The starting design is an 88-residue helical minibinder that rests against the SPP1 gp16-like head completion protein mainly through its second and fourth helices. All structures and binding outcomes here are computed predictions, and none comes from an experiment.

Target sequence: MSRRSVHSAIDRLGKEIDVLIEAKVGSDEFNNPEYQWIQSHTTRCVRTYPNRNTELNNRGGPRKQDHPVFLFGRDDAPDSNARIRYDGTLYELESPTVYDTHVAIFGKLVTETE

Starting design: MEELLKRLEALPRYQEPQYQIIAIIVAAIVERGLQPSEAERRIIVDKIAVVDALKDRGETDEKIIEDAVESAIDAMTDISEANMKKMQ

Predicted starting complex, target first:
Amino acid sequence: MSRRSVHSAIDRLGKEIDVLIEAKVGSDEFNNPEYQWIQSHTTRCVRTYPNRNTELNNRGGPRKQDHPVFLFGRDDAPDSNARIRYDGTLYELESPTVYDTHVAIFGKLVTETE
Amino acid sequence: MEELLKRLEALPRYQEPQYQIIAIIVAAIVERGLQPSEAERRIIVDKIAVVDALKDRGETDEKIIEDAVESAIDAMTDISEANMKKMQ
């Protein structure tokens, strides 16, 4: 299976998403760096929900293990620990698996914390 | 198409790199709300069935498997694009 075929499918069928990186935007009065999540670029990916360890008797509620997996063309994958905005929803990217043709990366929903 | 996606997502085969793109494309169809016709859905299901049959019988010729996967990818992608144009 060629890398070109996979890239073509993602380009034609994937959704355009925002890639965010954490960047130093200044320092506070104590000379500590200050960081913000800024949009680095856009790319395209497909969101999937692989079924890990699903049992019939456990179909009633959400589980932590049901995080989405984002699939990018090999040359278009964001760096590790990037965030993406997919359809307005923010995800932290984790645990990339790099294949010859594409990259699969788990997404964890960004929750608001202080 | 949602039922097909659920079956693909449940099968370990479709987590393997050679086959994962098939589940990706079906996921894209579902995510975009595309409604392939009955004939188009049959084509997709039949292409996937060929891939499954080759794997289930232990086919070892990588070219044969690769050709079947690429045939499925091409058909699904073409059907998906045609259906995206219908929605416009």
């Amino acid at each position: 299976m060629s890398r070109r075929s996979v890239h073509s499918a993602i380009d034609r069928l994937g959704k355009e998403i925002d890639v965010l990186i954490e960047a130093k935007v200044g320092s506070d009065e104590f000379n500590n760096p200050e960081y913000q999540w800024i949009q680095s670029h856009t790319t395209r990916c497909v969101r999937t929900y692989p079924n890990r360890n699903t049992e019939l008797n456990n179909r009633g509620g959400p589980r932590k293990q049901d995080h989405p997996v984002f699939l990018f063309g090999r040359d278009d994958a964001p760096d590790s620990n990037a965030r993406i905005r997919y359809d307005g929803t923010l995800y932290e990217l984790e645990s990339p698996t790099v294949y010859d043709t594409h990259v699969a990366i788990f997404g964890k929903l960004v929750t608001e914390t202080e | 198409m949602e039922e097909l996606l659920k079956r693909l997502e449940a099968l370990p085969r479709y987590q393997e790199p050679q086959y994962q793109i098939i589940a990706i494309i079906v996921a894209a169809i579902v995510e975009r709300g595309l409604q392939p016709s009955e004939a188009e859905r049959r084509i997709i299901v039949d292409k996937i069935a060929v891939v499954d049959a080759l794997k289930d019988r232990g086919e070892t010729d990588e070219k044969i498997i690769e050709d079947a996967v690429e045939s499925a990818i091409d058909a699904m992608t073409d059907i998906s694009e045609a259906n995206m144009k219908k929605m416009q």

On binder helix 2, I21, I24, I25 and A28 cover a nonpolar surface formed by target V6, A9, L13, V46 and L71. Helix 4 runs from target M1 to L13, with binder D78 and E81 forming salt bridges to target R12. Each variant mutates the incumbent, the best binder so far, and is compared with it.

## Variant 1

E9L+I24L+I73R changes a glutamate touching target Y49 and N51, an isoleucine against target V46 and L71, and another against target M1. The variant comes out behind in the prediction. Its placement is uncertain, so contacts cannot identify the cause.

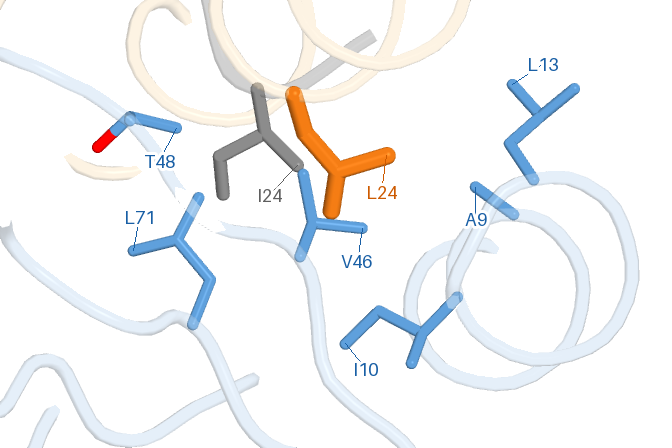
I24L near target V46, T48 and L71, with the old side chain gray, the new one orange and target residues blue. Throughout, dashed lines are the polar contacts of just the one model drawn; the description keeps to bonds found in a majority of the models.

## Variant 2

In Q18H+E66K+D78S, the original Q18 and E66 graze target M1, while D78 pairs with target R12. Binding is predicted to worsen. No reliable pose emerges, but serine cannot form a salt bridge, which may contribute.

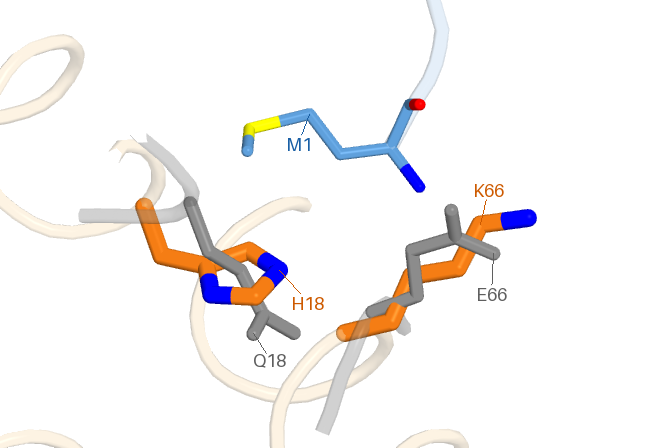
Q18H and E66K beside target M1.

## Variant 3

Q15L+P17F+I73E replaces residues resting on target P50, Y99 and M1, respectively. Together the mutations are predicted to diminish binding. The new contacts are unresolved, though glutamate is plausibly a poorer neighbor for methionine than isoleucine is.

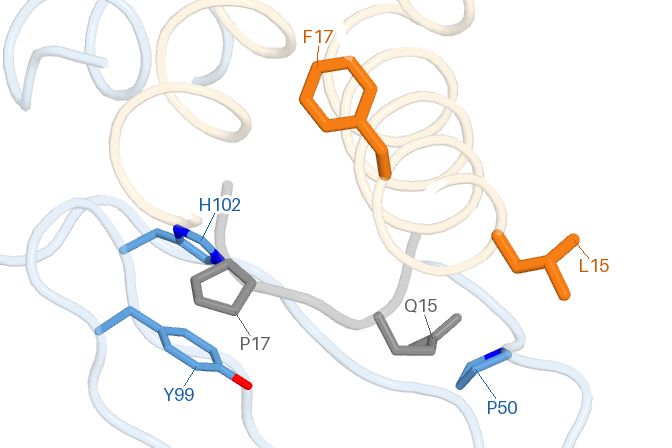
Q15L and P17F, overlaid on the incumbent's pose, near target P50, Y99 and H102.

## Variant 4

R32L+I73K+S80P alters an arginine that hydrogen-bonds to the backbone of target L13 and G14, along with residues touching target M1 and L13. This variant is predicted to bind worse and has no dependable placement. Leucine cannot supply those side-chain hydrogen bonds, and proline may distort helix 4.

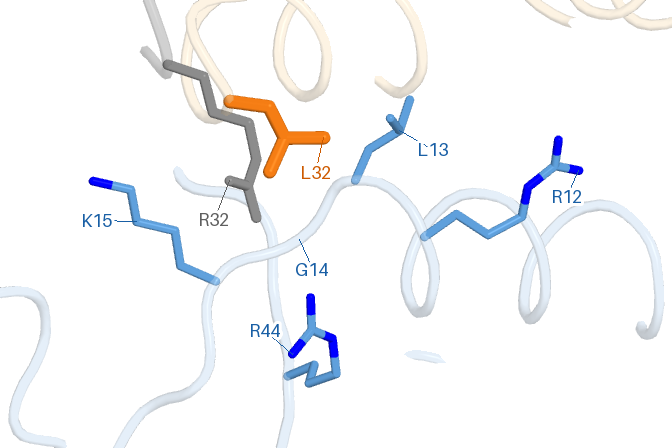
R32L, overlaid on the incumbent's pose, near target L13, G14 and R44.

## Variant 5

Q20V+A27G+E81K replaces a hydrogen-bond partner of target H102, an alanine brushing target V46, R47 and T48, and a salt-bridge partner of target R12. The prediction is about level, and the incumbent stays.

V20 lies against target H102, G27 skims target R47, and K81 has no lasting contact. The binder shifts, and its Y14 gains contacts with target T48, P50 and V69, perhaps offsetting losses at target A9, R12, N51 and Y99.

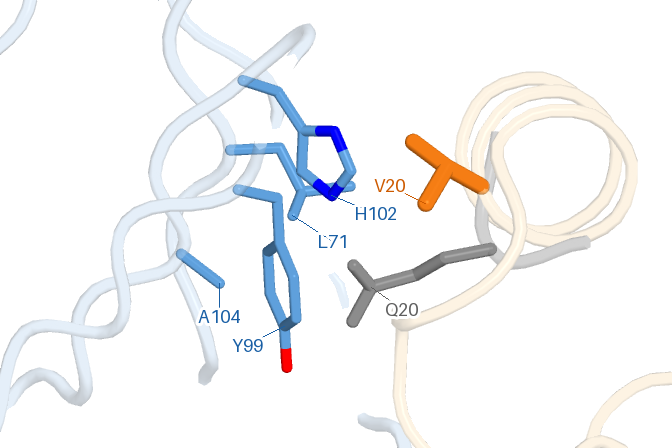
Q20V among target L71, Y99 and H102.

## Variant 6

E9L+A10G changes helix 1, where E9 meets target Y49 and N51 and A10 lightly touches target N51. Predicted binding is essentially unchanged, and neither mutation is kept. Although the pose is uncertain, the result suggests that the glutamate side chain is dispensable.

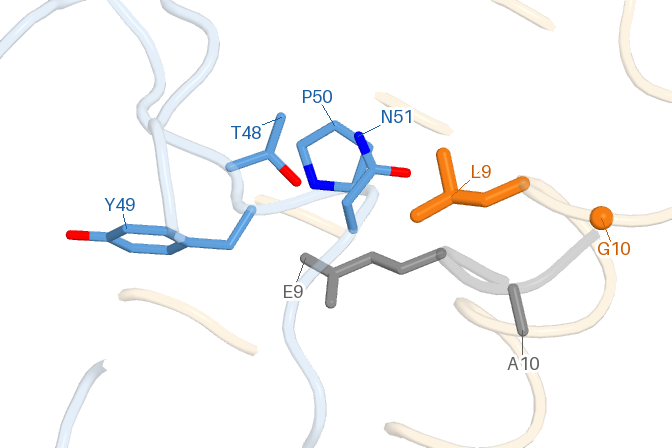
E9L and A10G beside target Y49, P50 and N51.

## Variant 7

P17D+E81A+M84F affects a proline on target Y99, a glutamate paired with target R12, and a methionine grazing target R12 and L13. The prediction puts this variant behind. Without a trustworthy pose, the loss remains unexplained.

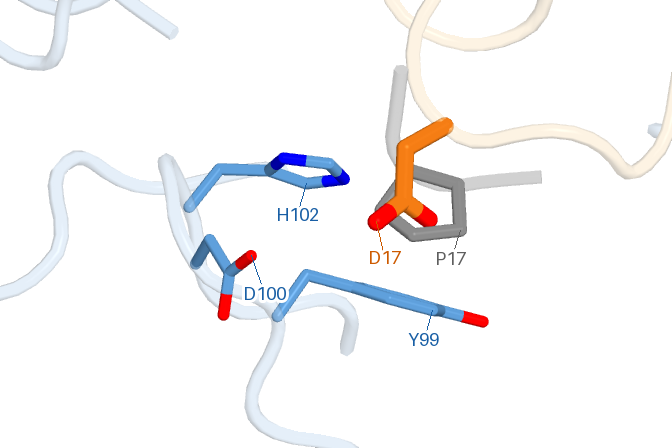
P17D near target Y99, D100 and H102.

## Variant 8

E66A+E70T+E81N neutralizes glutamates on helix 4, where E66 brushes target M1, E70 rests on it, and E81 pairs with target R12. Weaker binding is predicted. The contacts cannot be assigned, but a less acidic helix may be less suited to the target's arginine-bearing N-terminal region.

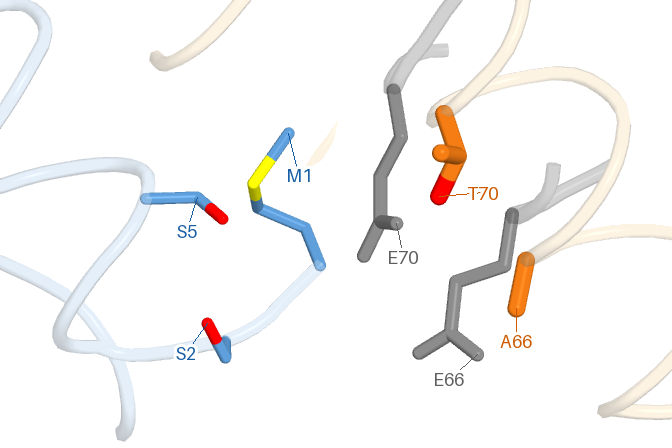
E70T and E66A near target M1, S2 and S5.

## Variant 9

Q15R+S80V exchanges a loop glutamine on target P50 and a helix 4 serine on target L13. The pair is predicted to diminish binding. No clear arrangement emerges to show why.

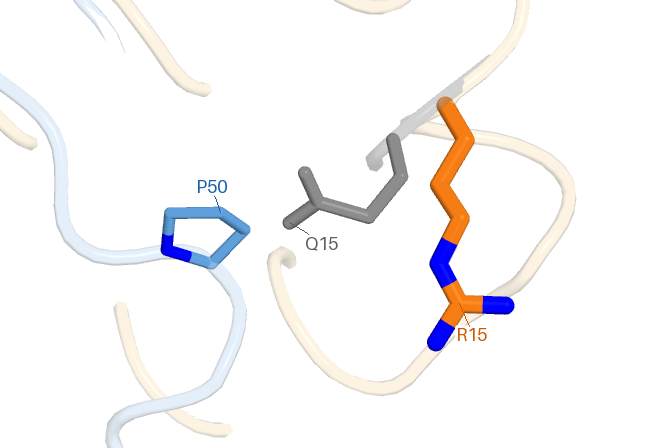
Q15R beside target P50.

## Variant 10

In I21F+A27R+E70D, the original I21 touches target V6, A27 skims target V46 through T48, and E70 lies on target M1. The variant comes out far ahead in the prediction and becomes the incumbent.

F21 spans target M1, V6, A9, I10, L71 and H102, suggesting that its ring fills a largely nonpolar pocket that isoleucine only enters. R27 hydrogen-bonds to the backbone of target Y49 and P50, and the shorter D70 hydrogen-bonds to target S2 and S5. Elsewhere, binder D74 gains a salt bridge to target R4, while I25 loses its contact with target A9. Each mutation could contribute, and their effects cannot be separated.

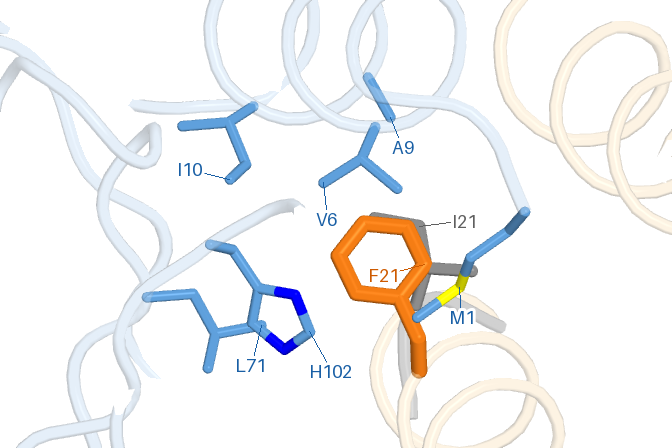
I21F among target M1, V6, A9, I10, L71 and H102.

## Variant 11

R27W+R32V+D74W replaces the arginines bonded to the target backbone at Y49, P50 and L13, and the aspartate paired with target R4. Predicted binding is far worse. The pose is unresolved, but these uncharged side chains probably cannot reproduce that polar network.

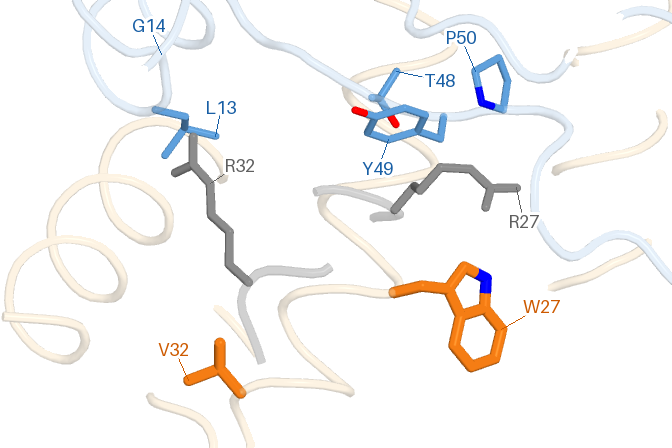
R27W and R32V, overlaid on the incumbent's pose, near target L13, Y49 and P50.

## Variant 12

F21L+V69M+D78G changes the pocket phenylalanine, a valine on target M1, and an aspartate paired with target R12. This combination falls far behind in the prediction, with no reliable placement. Leucine may underfill the pocket, while glycine gives up the charge and may loosen helix 4.

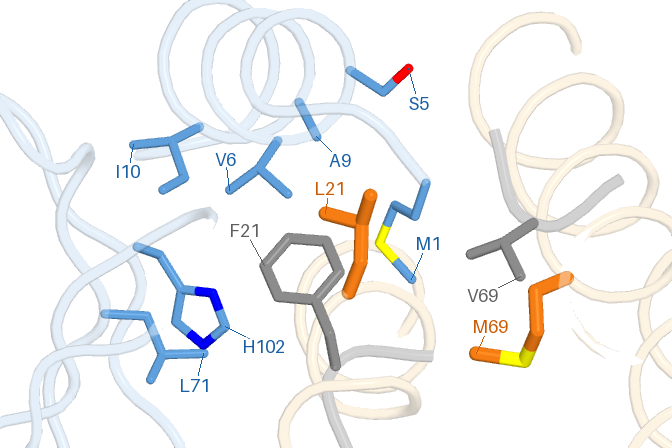
F21L and V69M near target M1, V6, L71 and H102.

## Variant 13

K6R+I25L alters a lysine with no persistent target contact and an isoleucine against target L13. The pair is predicted to boost binding, and both mutations carry forward.

Binder R6 also lacks a steady partner, whereas L25 now rests on target A9. A better fit of leucine's differently branched shape is the likelier explanation, though it is not tested alone. The gain comes even as binder R27 loses its contacts with target Y49 and M84 loses its packing on target L13.

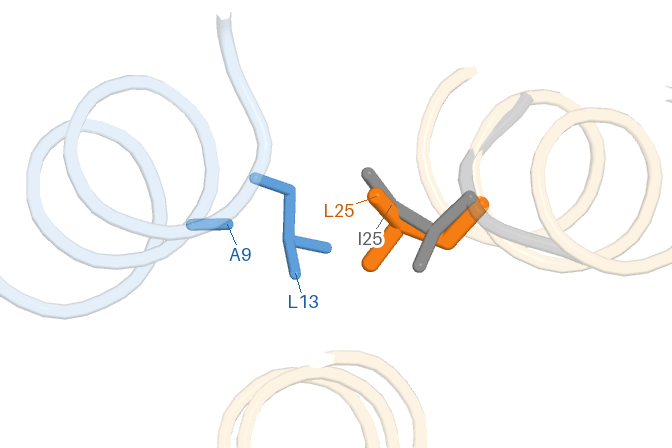
I25L beside target A9 and L13.

## Variant 14

Q20N+R41E+E62P changes residues on helices 2, 3 and 4, none of which steadily touches the target in the incumbent. The variant is predicted to bind far worse. Its pose is uncertain and contacts offer no explanation, although the proline or the charge reversal might disturb the binder's own fold.

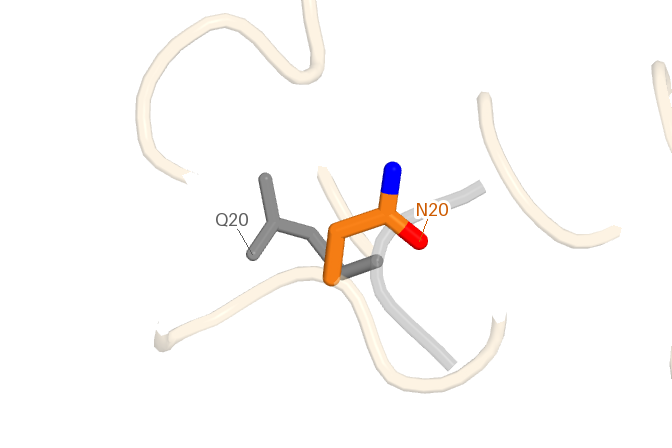
Q20N, with no target residue close enough to be drawn.

## Variant 15

F21V+R32V puts valine in place of both the pocket ring and the arginine bonded to the backbone of target L13. Predicted binding diminishes sharply.

V21 reaches only target V6, and V32 makes no lasting contact. Binder V69 and I73 also lose target M1, and E66 loses target S2. Valine appears too small for the pocket, though the missing arginine may share responsibility.

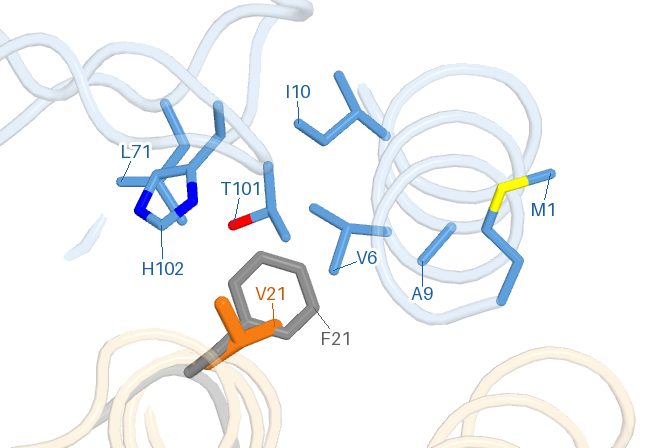
F21V among target V6, A9, I10, L71 and H102.

## Variant 16

A23P+T77I replaces an alanine without a steady target partner and a threonine nestled against target A9, R12 and L13. It comes out far behind in the prediction. The new contacts are unknown, but proline may disrupt helix 2, and isoleucine may crowd the threonine's site.

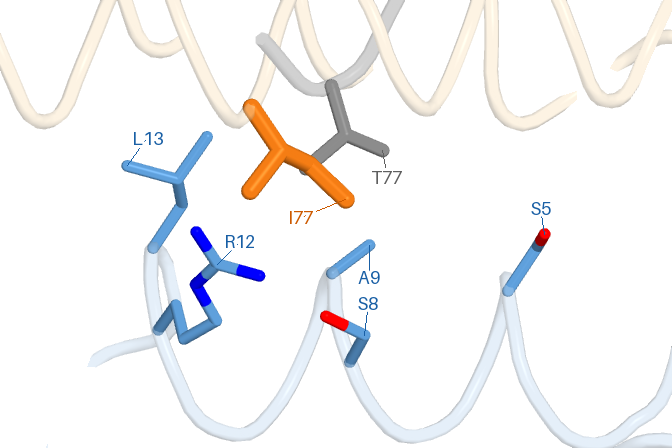
T77I near target A9, R12 and L13.

## Variant 17

In E62P+E66K+S71D, only the original E66 has steady contacts, with target M1 and S2. Much worse binding is predicted.

K66 retains target M1, while P62 and D71 have no regular partner. Binder D74 loses its salt bridge to target R4, and E31 loses a hydrogen bond to target T48. The proline or the altered charges may unsettle helix 4, with effects beyond the mutated sites.

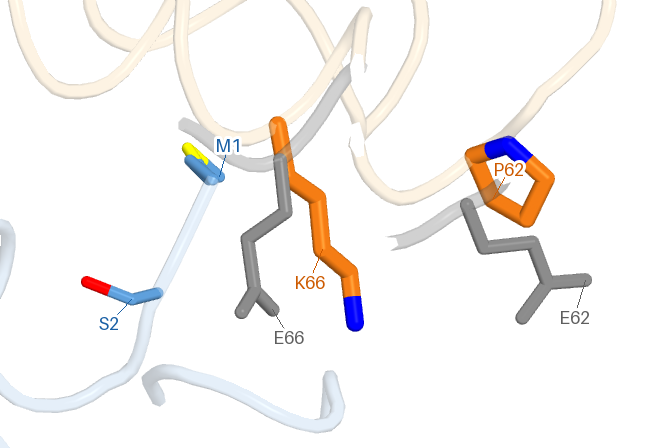
E66K and E62P, shown with target M1 and S2.

## Variant 18

E2M+R27V changes a glutamate with no stable target contact and the arginine lying on target P50. The prediction places this variant far behind the incumbent. No dependable pose is available, but valine's shorter reach toward the target loop is a plausible cause.

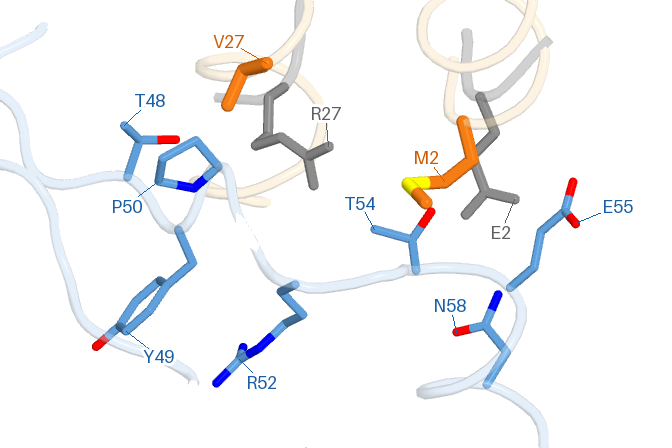
R27V and E2M, overlaid on the incumbent's pose, shown with target Y49, P50 and R52.

## The best design and what the target favors

The best design is variant 13, which carries K6R+I21F+I25L+A27R+E70D relative to the start. It is predicted to bind far better than the starting design, and its interface is modelled with confidence.

Final design: MEELLRRLEALPRYQEPQYQFIAILVRAIVERGLQPSEAERRIIVDKIAVVDALKDRGETDEKIIEDAVDSAIDAMTDISEANMKKMQ

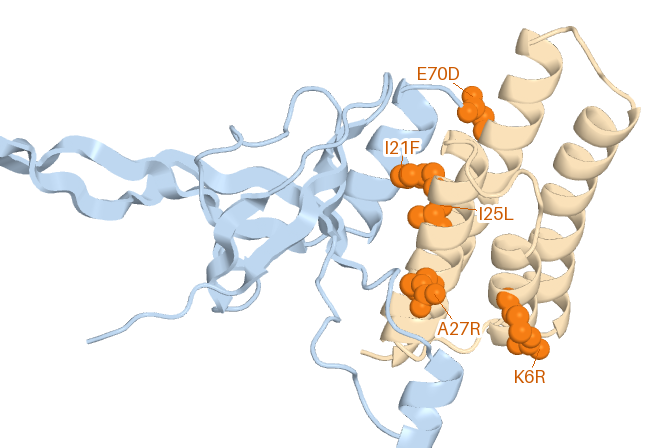
The final complex, with the target pale blue, the binder pale orange and side chains that differ from the start as orange spheres.

On binder helix 2, the predictions favor a large aromatic at position 21, in the pocket around target V6, I10 and L71, with aliphatic I24 and L25 alongside. Long, charged side chains border this patch: R27 reaches target P50, E31 bonds to target T48 and Y49, and R32 bonds to the backbone of target L13.

On helix 4, they favor an acidic face, with D70 at target S2, R4 and S5, D74 at target R4, and D78 and E81 at target R12, although E81 appears replaceable in one shifted pose. Nonpolar V69 and I73 cover target M1, and the compact T77 fits against target A9, R12 and L13.

Because mutations come in groups, the cautions are inferences. The predictions disfavor combinations that shrink F21, replace R27 or R32 with hydrophobic residues, put a charge at position 73, remove the acids at 74 or 78, or introduce proline into a binder helix, even away from the interface.